Target, the preprotein translocase subunit SecB from Peptococcus: MAGIEFHNYHLNEISYIRNNNFDPSEGTITLDIKPSVDLKYNDKSKEDKALVNFDLILGSLEDPKAAFQVVLKMTAHFSYNKDESDGRSFEQYLLENATAILYSYMRPMVSDIIMRANEFPNYILPVLNVTALLEEGNKE

Starting binder, a nanobody numbered sequentially along its chain: QVQLQESGGGLVQPGGSLRLSCAASGDTNKIKMMGWYRQSPGKQRELVATITPGGFAIHVYSVKGRFTISRENAKNAWYLQMNSLKPEDTGVYYCHAIKKSKNESWGQGTQVTVSS

A model of the two together, with the target as the first chain:
């Protein structure tokens, strides 16, 4: 029994665009990774249900070091199991556990997209502390 | 077993530059991904950048345009060039490797302090 229950997700966007400004003489393909999360609760208590909008941008269409840009945007549905909570709030579960769950779906999707583009060897995104990256992004 | 040793940390003024180096020894032919993580006081250790032996690099967006990971496969080494340093970049920087077996290796860490 977990403090949150994952119901389902759907994709809002899945894209791969080759960067026409890419300069292959760079020798190394350099991509920036940027996750972002937006939470929408069904009520003011923030203790019942939530939508988690999780977006991942990998790479760039402007940076000559980036070979491509991948964008994944998803919406996922969660509910709070307060009786199974270990003292953590619904928001803590969403920012920490739900994002980890959703990122685990995104990793193979990104790998499949890159593989299907048929330009680069198979690549799987590293395991990330998504919560830490979101904290850094929120400072902007 | 893979052993990792960082070097190149230190005290630097804001806007300055540092270059971190990681030297790997042991079963280095099994390394599949190399990286740099950092930990500020009171915070979780966080990814800064990774690179594969084939030269496929990822950086977190907060260091975009300022930090660059690179590797030198012949020396079993990888580097983090840090430019335009800010006080918020202060922390302990750890080099990291993932082996073919998915086991991880970590360095002991090198301190980077960005202060006037």
């Amino acid at each position: 029994m977990a403090g949150i229950e994952f119901h389902n997700y759907h994709l809002n966007e899945i894209s791969y665009i080759r960067n026409n400004n890419f300069d292959p003489s760079e020798g190394t393909i350099t991509l920036d990774i940027k996750p972002s999360v937006d939470l929408k609760y069904n009520d003011k208590s923030k203790e019942d249900k939530a939508l988690v909008n999780f977006d991942l941008i990998l790479g760039s269409l402007e940076d000559p070091k980036a070979a491509f840009q991948v964008v994944l945007k998803m919406t996922a549905h969660f509910s709070y199991n307060k009786d199974e909570s270990d003292g953590r709030s619904f928001e803590q579960y969403l920012l920490e556990n739900a994002t980890a769950i959703l990122y685990s779906y995104m990793r193979p999707m990104v790998s499949d997209i890159i593989m299907r583009a048929n330009e680069f060897p198979n690549y799987i995104l590293p395991v990330l502390n998504v919560t830490a990256l979101l904290e850094e992004g929120n400072k902007e | 077993q893979v052993q990792l040793q960082e070097s190149g940390g230190g005290l630097v003024q804001p806007g300055g530059s540092l270059r971190l180096s990681c030297a790997a020894s042991g079963d280095t032919n099994k390394i599949k991904m190399m990286g740099w993580y950092r930990q500020s006081p009171g915070k979780q250790r966080e990814l800064v950048a990774t690179i594969t032996p084939g030269g496929f690099a990822i950086h977190v967006y907060s260091v975009k345009g300022r930090f660059t990971i690179s590797r030198e496969n012949a020396k079993n080494a990888w580097y983090l060039q840090m430019n335009s340093l800010k006080p918020e970049d202060t922390g302990v920087y750890y080099c990291h490797a993932i082996k073919k077996s998915k086991n991880e290796s970590w360095g002991q860490g090198t301190q980077v302090t960005v202060s006037s």

The site centered on an exposed strand of SecB, Ile29 to Lys34. Binder residues 55 to 61, from CDR2 into the framework, paired with it through backbone hydrogen bonds. Neighboring binder side chains met a largely hydrophobic target loop containing Tyr123 and Pro126, while the framework reached a target helix at Leu133 and Glu136. All structures and binding changes described here were computed, and none was measured.

## Mutant 1: positions 33 and 58

The starting nanobody, as the first working design, received p.Met33His and p.Ile58Glu. Met33 in CDR1 had touched target Tyr123, and Ile58 in CDR2 had packed against target Ile33, Leu58 and Tyr123. The pair was predicted to impair binding severely, and no reliable complex emerged. Burying a carboxylate among hydrophobic residues was a likely cost, although the histidine may have contributed.

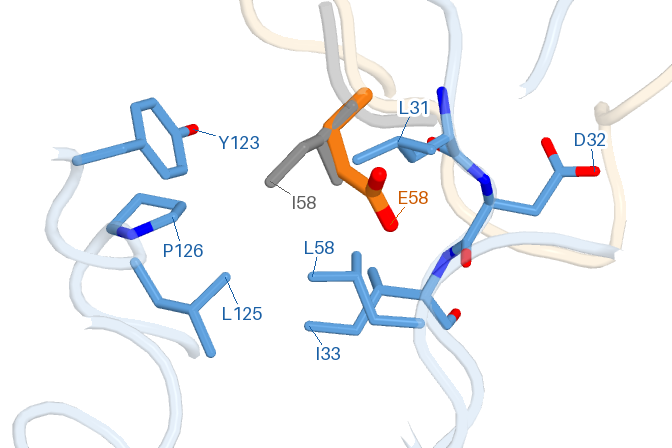
The p.Ile58Glu mutation overlaid on the earlier pose near target Ile33, Leu58 and Tyr123, with the old side chain gray, the new one orange and target residues blue. The close-ups each come from a single predicted structure, whose polar contacts are dashed; the text follows the consensus of the predictions, so the two can differ.

## Mutant 2: position 56

The CDR2 mutation p.Phe56Leu removed a ring that lay against target Leu31, Phe68 and Tyr123. Computed binding was essentially unchanged. Leucine kept Leu31 and Tyr123 and exchanged Phe68 for Ile29, suggesting that aromaticity was dispensable here. Phe56 was retained.

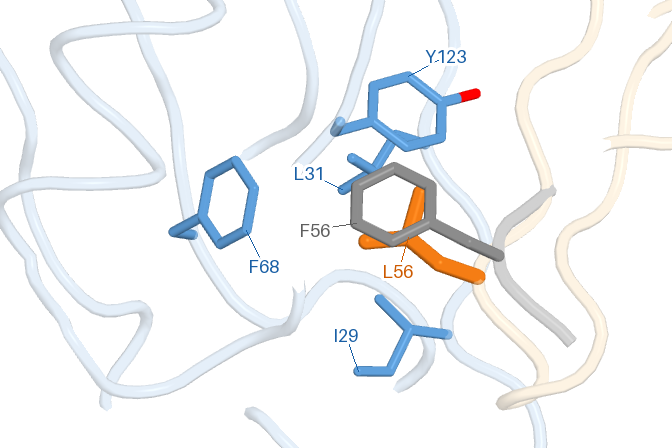
The p.Phe56Leu mutation among target Ile29, Leu31, Phe68 and Tyr123.

## Mutant 3: position 50

Thr50 of CDR2, which rested on target Pro126, was enlarged by p.Thr50Trp. Computed binding went down, and the mutation was dropped. The complex could not be placed with confidence, perhaps because the indole needed more room than the target loop allowed.

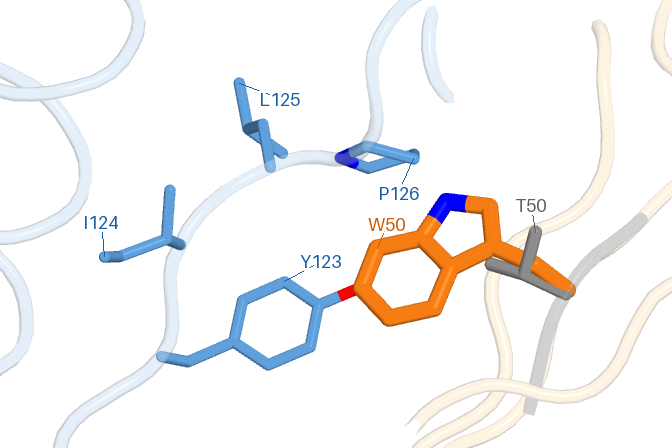
The p.Thr50Trp mutation overlaid on the earlier pose beside target Tyr123 to Pro126.

## Mutant 4: positions 57 and 58

This mutant combined p.Ala57Asn with p.Ile58Trp. The backbone of Ala57 had hydrogen-bonded to target Ile29 and Leu31, next to the hydrophobic contacts of Ile58. Computed binding fell steeply, leaving no dependable pose. Either larger side chain could have pushed the paired strands apart.

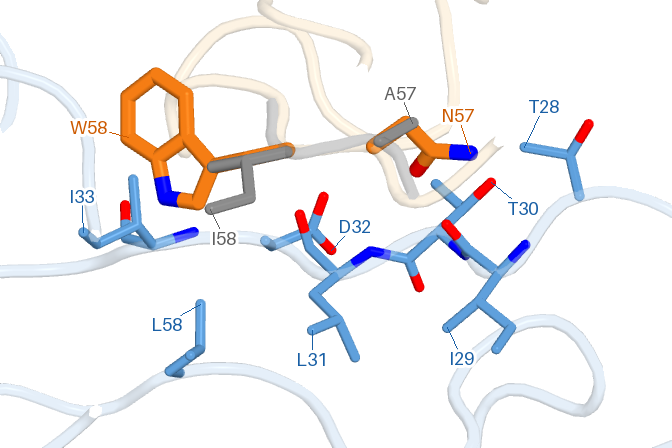
The p.Ala57Asn and p.Ile58Trp mutations overlaid on the earlier pose along target Thr28 to Ile33.

## Mutant 5: positions 56 and 58

The mutations p.Phe56Met and p.Ile58Asn replaced two residues that both packed on target Tyr123. Together they were predicted to impair binding greatly, and the binder's placement became uncertain. Since position 56 had tolerated leucine, the polar amide in the hydrophobic space at 58 was the stronger suspect.

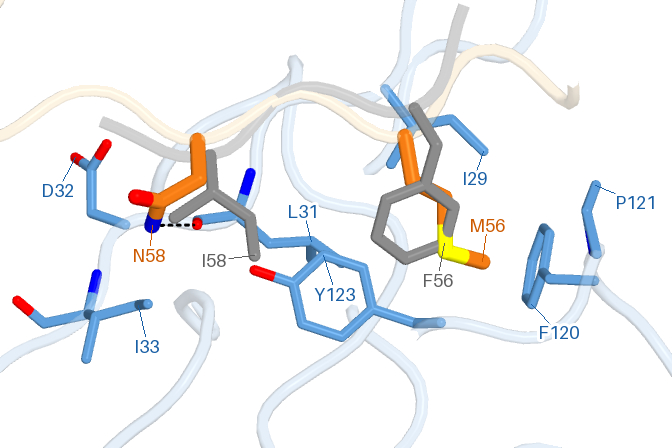
The p.Phe56Met and p.Ile58Asn mutations near target Leu31, Ile33 and Tyr123.

## Mutant 6: position 50

With p.Thr50Arg, a long, charged side chain replaced the threonine against target Pro126. A large drop in computed binding followed, with no trustworthy pose. Like tryptophan, arginine was probably too big, and its charge would also have been costly to bury.

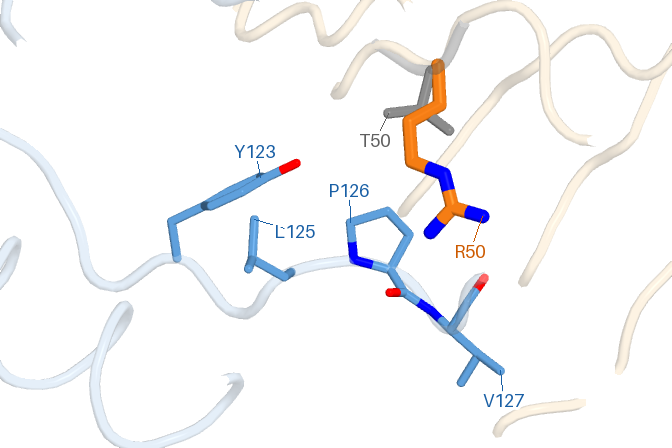
The p.Thr50Arg mutation overlaid on the earlier pose near target Tyr123, Leu125 and Pro126.

## Mutant 7: position 55

Gly55 in CDR2, whose backbone hydrogen-bonded to target Ile29, gained a side chain through p.Gly55Asn. The mutation was predicted to improve binding and entered the working design. Asn55 preserved the bond and also touched target Thr28. Asparagine readily adopts turn conformations otherwise typical of glycine, so it may have added contact without straining the loop.

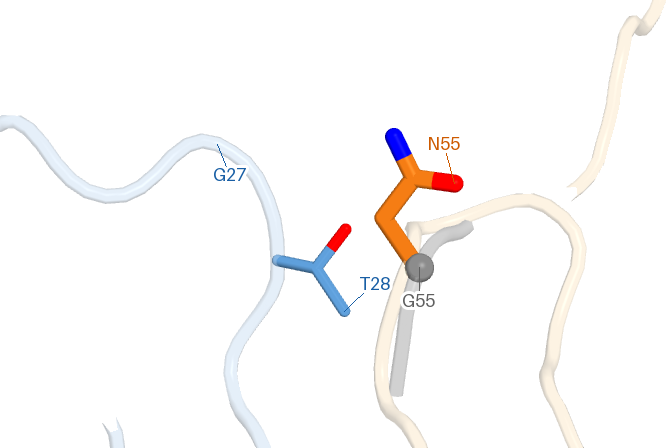
The p.Gly55Asn mutation beside target Gly27 and Thr28.

## Mutant 8: positions 56 and 58

Next came p.Phe56Ile and p.Ile58Leu, replacing the ring against target Leu31, Phe68 and Tyr123 and the isoleucine against target Ile33, Leu58 and Tyr123. Computed binding went up, and both were carried forward.

Ile56 packed on target Ile29, Pro121 and Tyr123, while the binder's new Leu58 met target Leu31, Ile33, Leu125 and Pro126. Binder Met33 lost its contact with Tyr123, and binder Leu47 its contact with Pro126. Both new side chains bridged the target's strand and loop, plausibly fitting better as a pair, but neither could be credited alone.

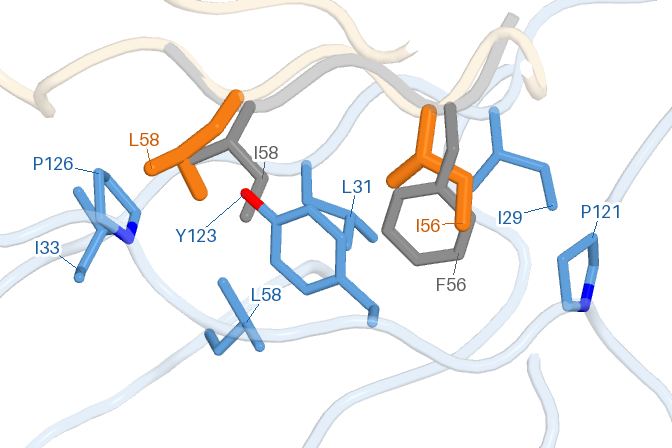
The p.Phe56Ile and p.Ile58Leu mutations between target Ile29, Leu31 and Ile33 and target Pro121, Tyr123 and Pro126.

## Mutant 9: position 29

The mutation p.Asn29Ser altered a CDR1 residue that had no stable contact with SecB. Computed binding held roughly level. Serine made no lasting contact either, consistent with a position outside the interface, and the working design kept Asn29.

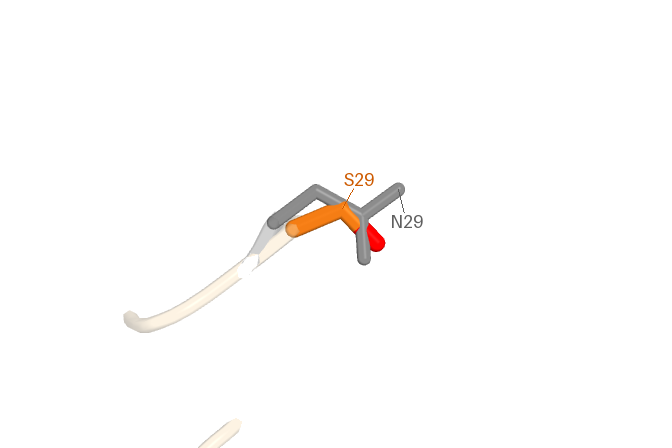
The p.Asn29Ser mutation, with no target residue near enough to draw.

## Mutant 10: positions 52 and 54

Two acids were introduced into CDR2 by p.Thr52Asp and p.Gly54Asp. Thr52 had packed on target Tyr123, whereas Gly54 had made no steady contact. The combination was predicted to improve binding and became the working design.

Asp52 stayed against Tyr123 and Asp54 reached target Pro121, although binder Met33 and Thr50 lost packing on Pro126. Neither acid formed a salt bridge with the target. The added contact or a better-ordered CDR2 turn might explain the gain, but the two mutations were not separated.

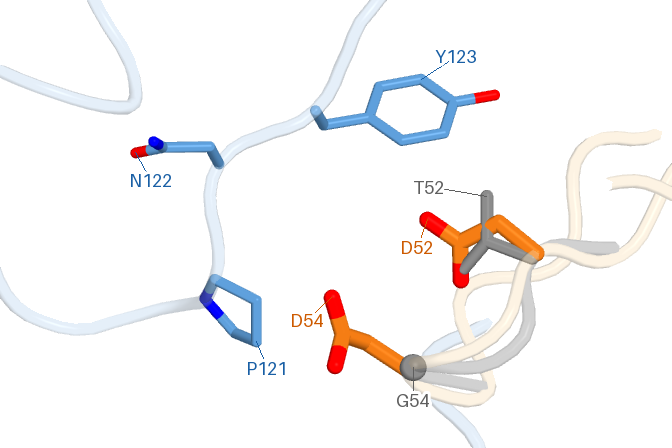
The p.Thr52Asp and p.Gly54Asp mutations beside target Pro121, Asn122 and Tyr123.

## Mutant 11: position 56

The isomeric exchange p.Ile56Leu reshaped the side chain touching target Ile29, Pro121 and Tyr123. Computed binding declined, so Ile56 stayed. Leucine contacted Leu31 in place of Pro121, and binder Asp52 lost its packing on Tyr123. Leucine had matched phenylalanine earlier, but neither had reached Pro121, suggesting that isoleucine's branching better suited the target loop.

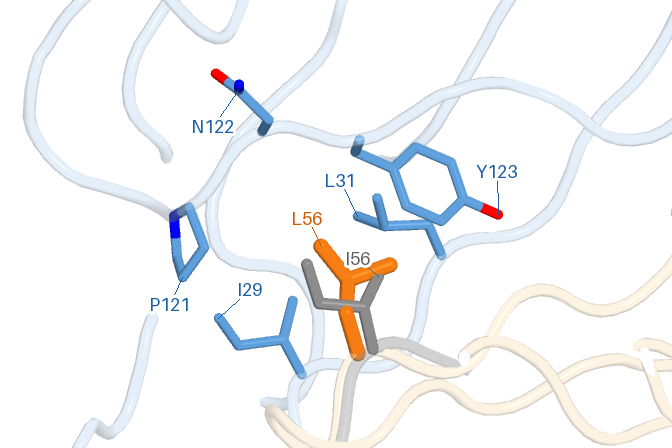
The p.Ile56Leu mutation among target Ile29, Leu31, Pro121 and Tyr123.

## Mutant 12: positions 55 and 56

Here p.Asn55Ser accompanied p.Ile56Trp. Asn55 had bonded through its backbone to target Ile29, and Ile56 had packed on target Ile29, Pro121 and Tyr123. The prediction was for greatly impaired binding.

Ser55 kept the backbone bond, and Trp56 added target Leu31, Phe68, Ile114 and Phe120 to the existing contacts, while binder Asp52 again lost Tyr123. More extensive contact thus did not ensure better predicted binding. The indole may have crowded the site, or serine may have supported the turn less well.

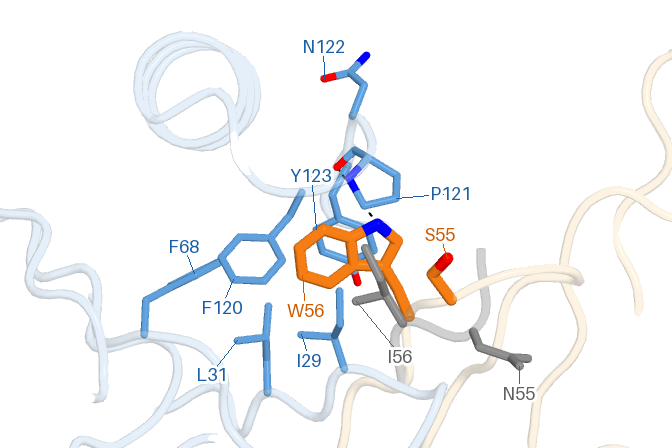
The p.Asn55Ser and p.Ile56Trp mutations near target Ile29, Leu31, Phe68, Phe120 and Tyr123.

## Mutant 13: positions 52 and 102

The mutations p.Asp52Asn and p.Lys102Gly neutralized the acid on target Tyr123 and removed a CDR3 lysine with no persistent target contact. Computed binding scarcely moved, and neither was adopted. Asn52 only grazed Tyr123, and Gly102 made no stable contact. Unless the effects canceled, the charge at 52 was not essential.

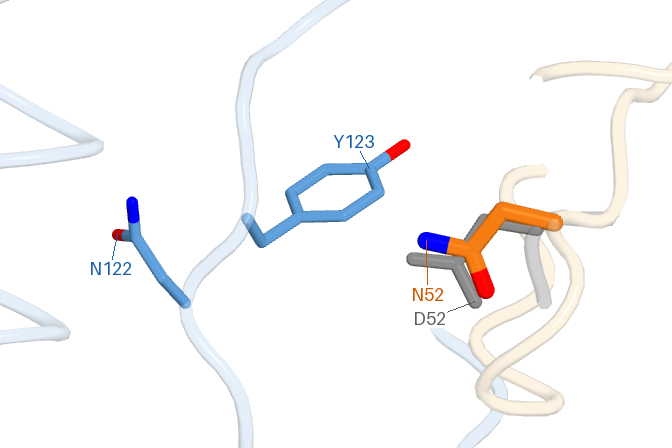
The p.Asp52Asn mutation beside target Asn122 and Tyr123.

## Mutant 14: positions 57 and 58

Two aromatic rings came with p.Ala57Tyr and p.Leu58Tyr. Ala57 had paired with target Ile29 and Leu31, and binder Leu58 had packed against target Leu31, Ile33, Leu125 and Pro126. Computed binding dropped sharply, and no convincing complex was obtained. As in mutant 4, excess bulk probably disrupted the strand pairing.

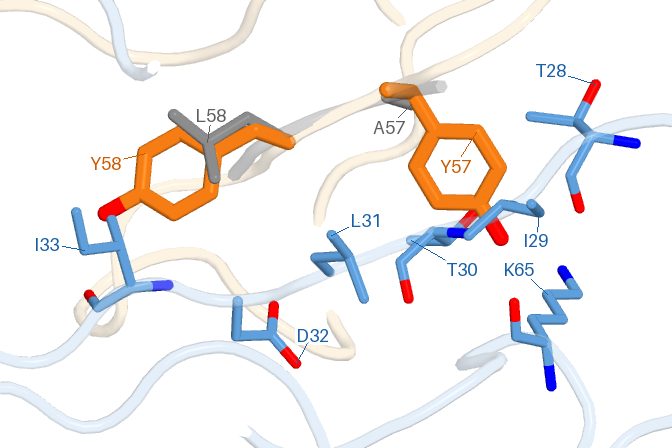
The p.Ala57Tyr and p.Leu58Tyr mutations overlaid on the earlier pose along target Thr28 to Ile33.

## Mutant 15: positions 50 and 55

This mutant carried p.Thr50Val and p.Asn55Ser. Thr50 by now only brushed target Tyr123 and Pro126, while Asn55 held its backbone bond to target Ile29. These modest changes were predicted to impair binding severely.

Val50 still brushed Pro126 and Ser55 kept the bond, but a framework salt bridge from binder Arg38 to target Glu136 disappeared, as did two like-charge approaches. The local contacts did not explain so large a loss. Ser55, shared with mutant 12, was a suspect but was never tested alone.

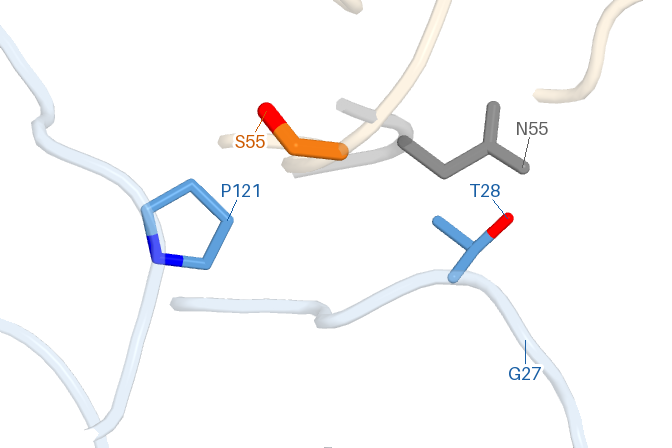
The p.Asn55Ser mutation near target Gly27, Thr28 and Pro121.

## Mutant 16: positions 57 and 58

The mutations p.Ala57Met and p.Leu58Glu replaced the alanine paired with target Ile29 and Leu31 and the leucine lodged between the target's strand and loop. Computed binding went far down, without a credible pose. As in mutant 1, a buried glutamate was the likely burden, though methionine's contribution remained unknown.

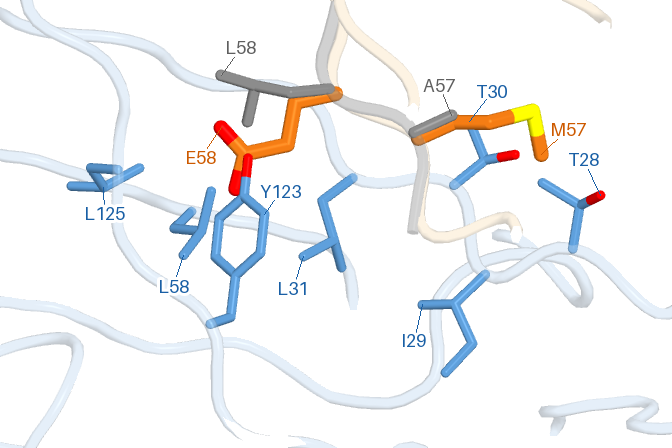
The p.Ala57Met and p.Leu58Glu mutations overlaid on the earlier pose near target Ile29, Leu31, Tyr123 and Leu125.

## The final design and the target's preferences

The best design was mutant 10, carrying p.Thr52Asp, p.Gly54Asp, p.Gly55Asn, p.Phe56Ile and p.Ile58Leu. Its interface was modelled with confidence, and its predicted binding far exceeded that of the starting nanobody.

Final sequence: QVQLQESGGGLVQPGGSLRLSCAASGDTNKIKMMGWYRQSPGKQRELVATIDPDNIALHVYSVKGRFTISRENAKNAWYLQMNSLKPEDTGVYYCHAIKKSKNESWGQGTQVTVSS

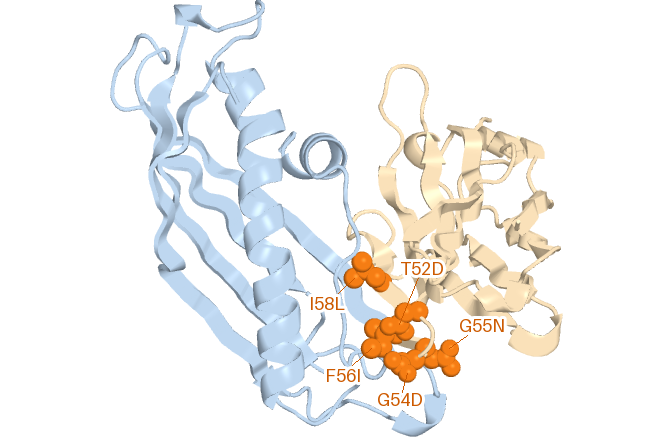
The final complex, with the target pale blue, the binder pale orange and side chains differing from the start shown as orange spheres.

The predictions favored a binder that paired with SecB's exposed strand through the backbones of Asn55, Ala57, His59 and Tyr61, and filled the adjoining hydrophobic space with medium-sized aliphatic side chains, best as Ile56 with Leu58. In the CDR2 turn they favored Asn55, together with short polar residues at 52 and 54 against target Tyr123 and Pro121. Binder Arg38, Gln44, Leu47, Val60 and Lys64 supplied further contacts but were never varied.

The predictions disfavored large side chains at binder position 50. They also went against every mutant with a charged, polar or aromatic residue at 58, an enlarged residue at 57, serine at 55 or tryptophan at 56, although each of these was tested only alongside another mutation.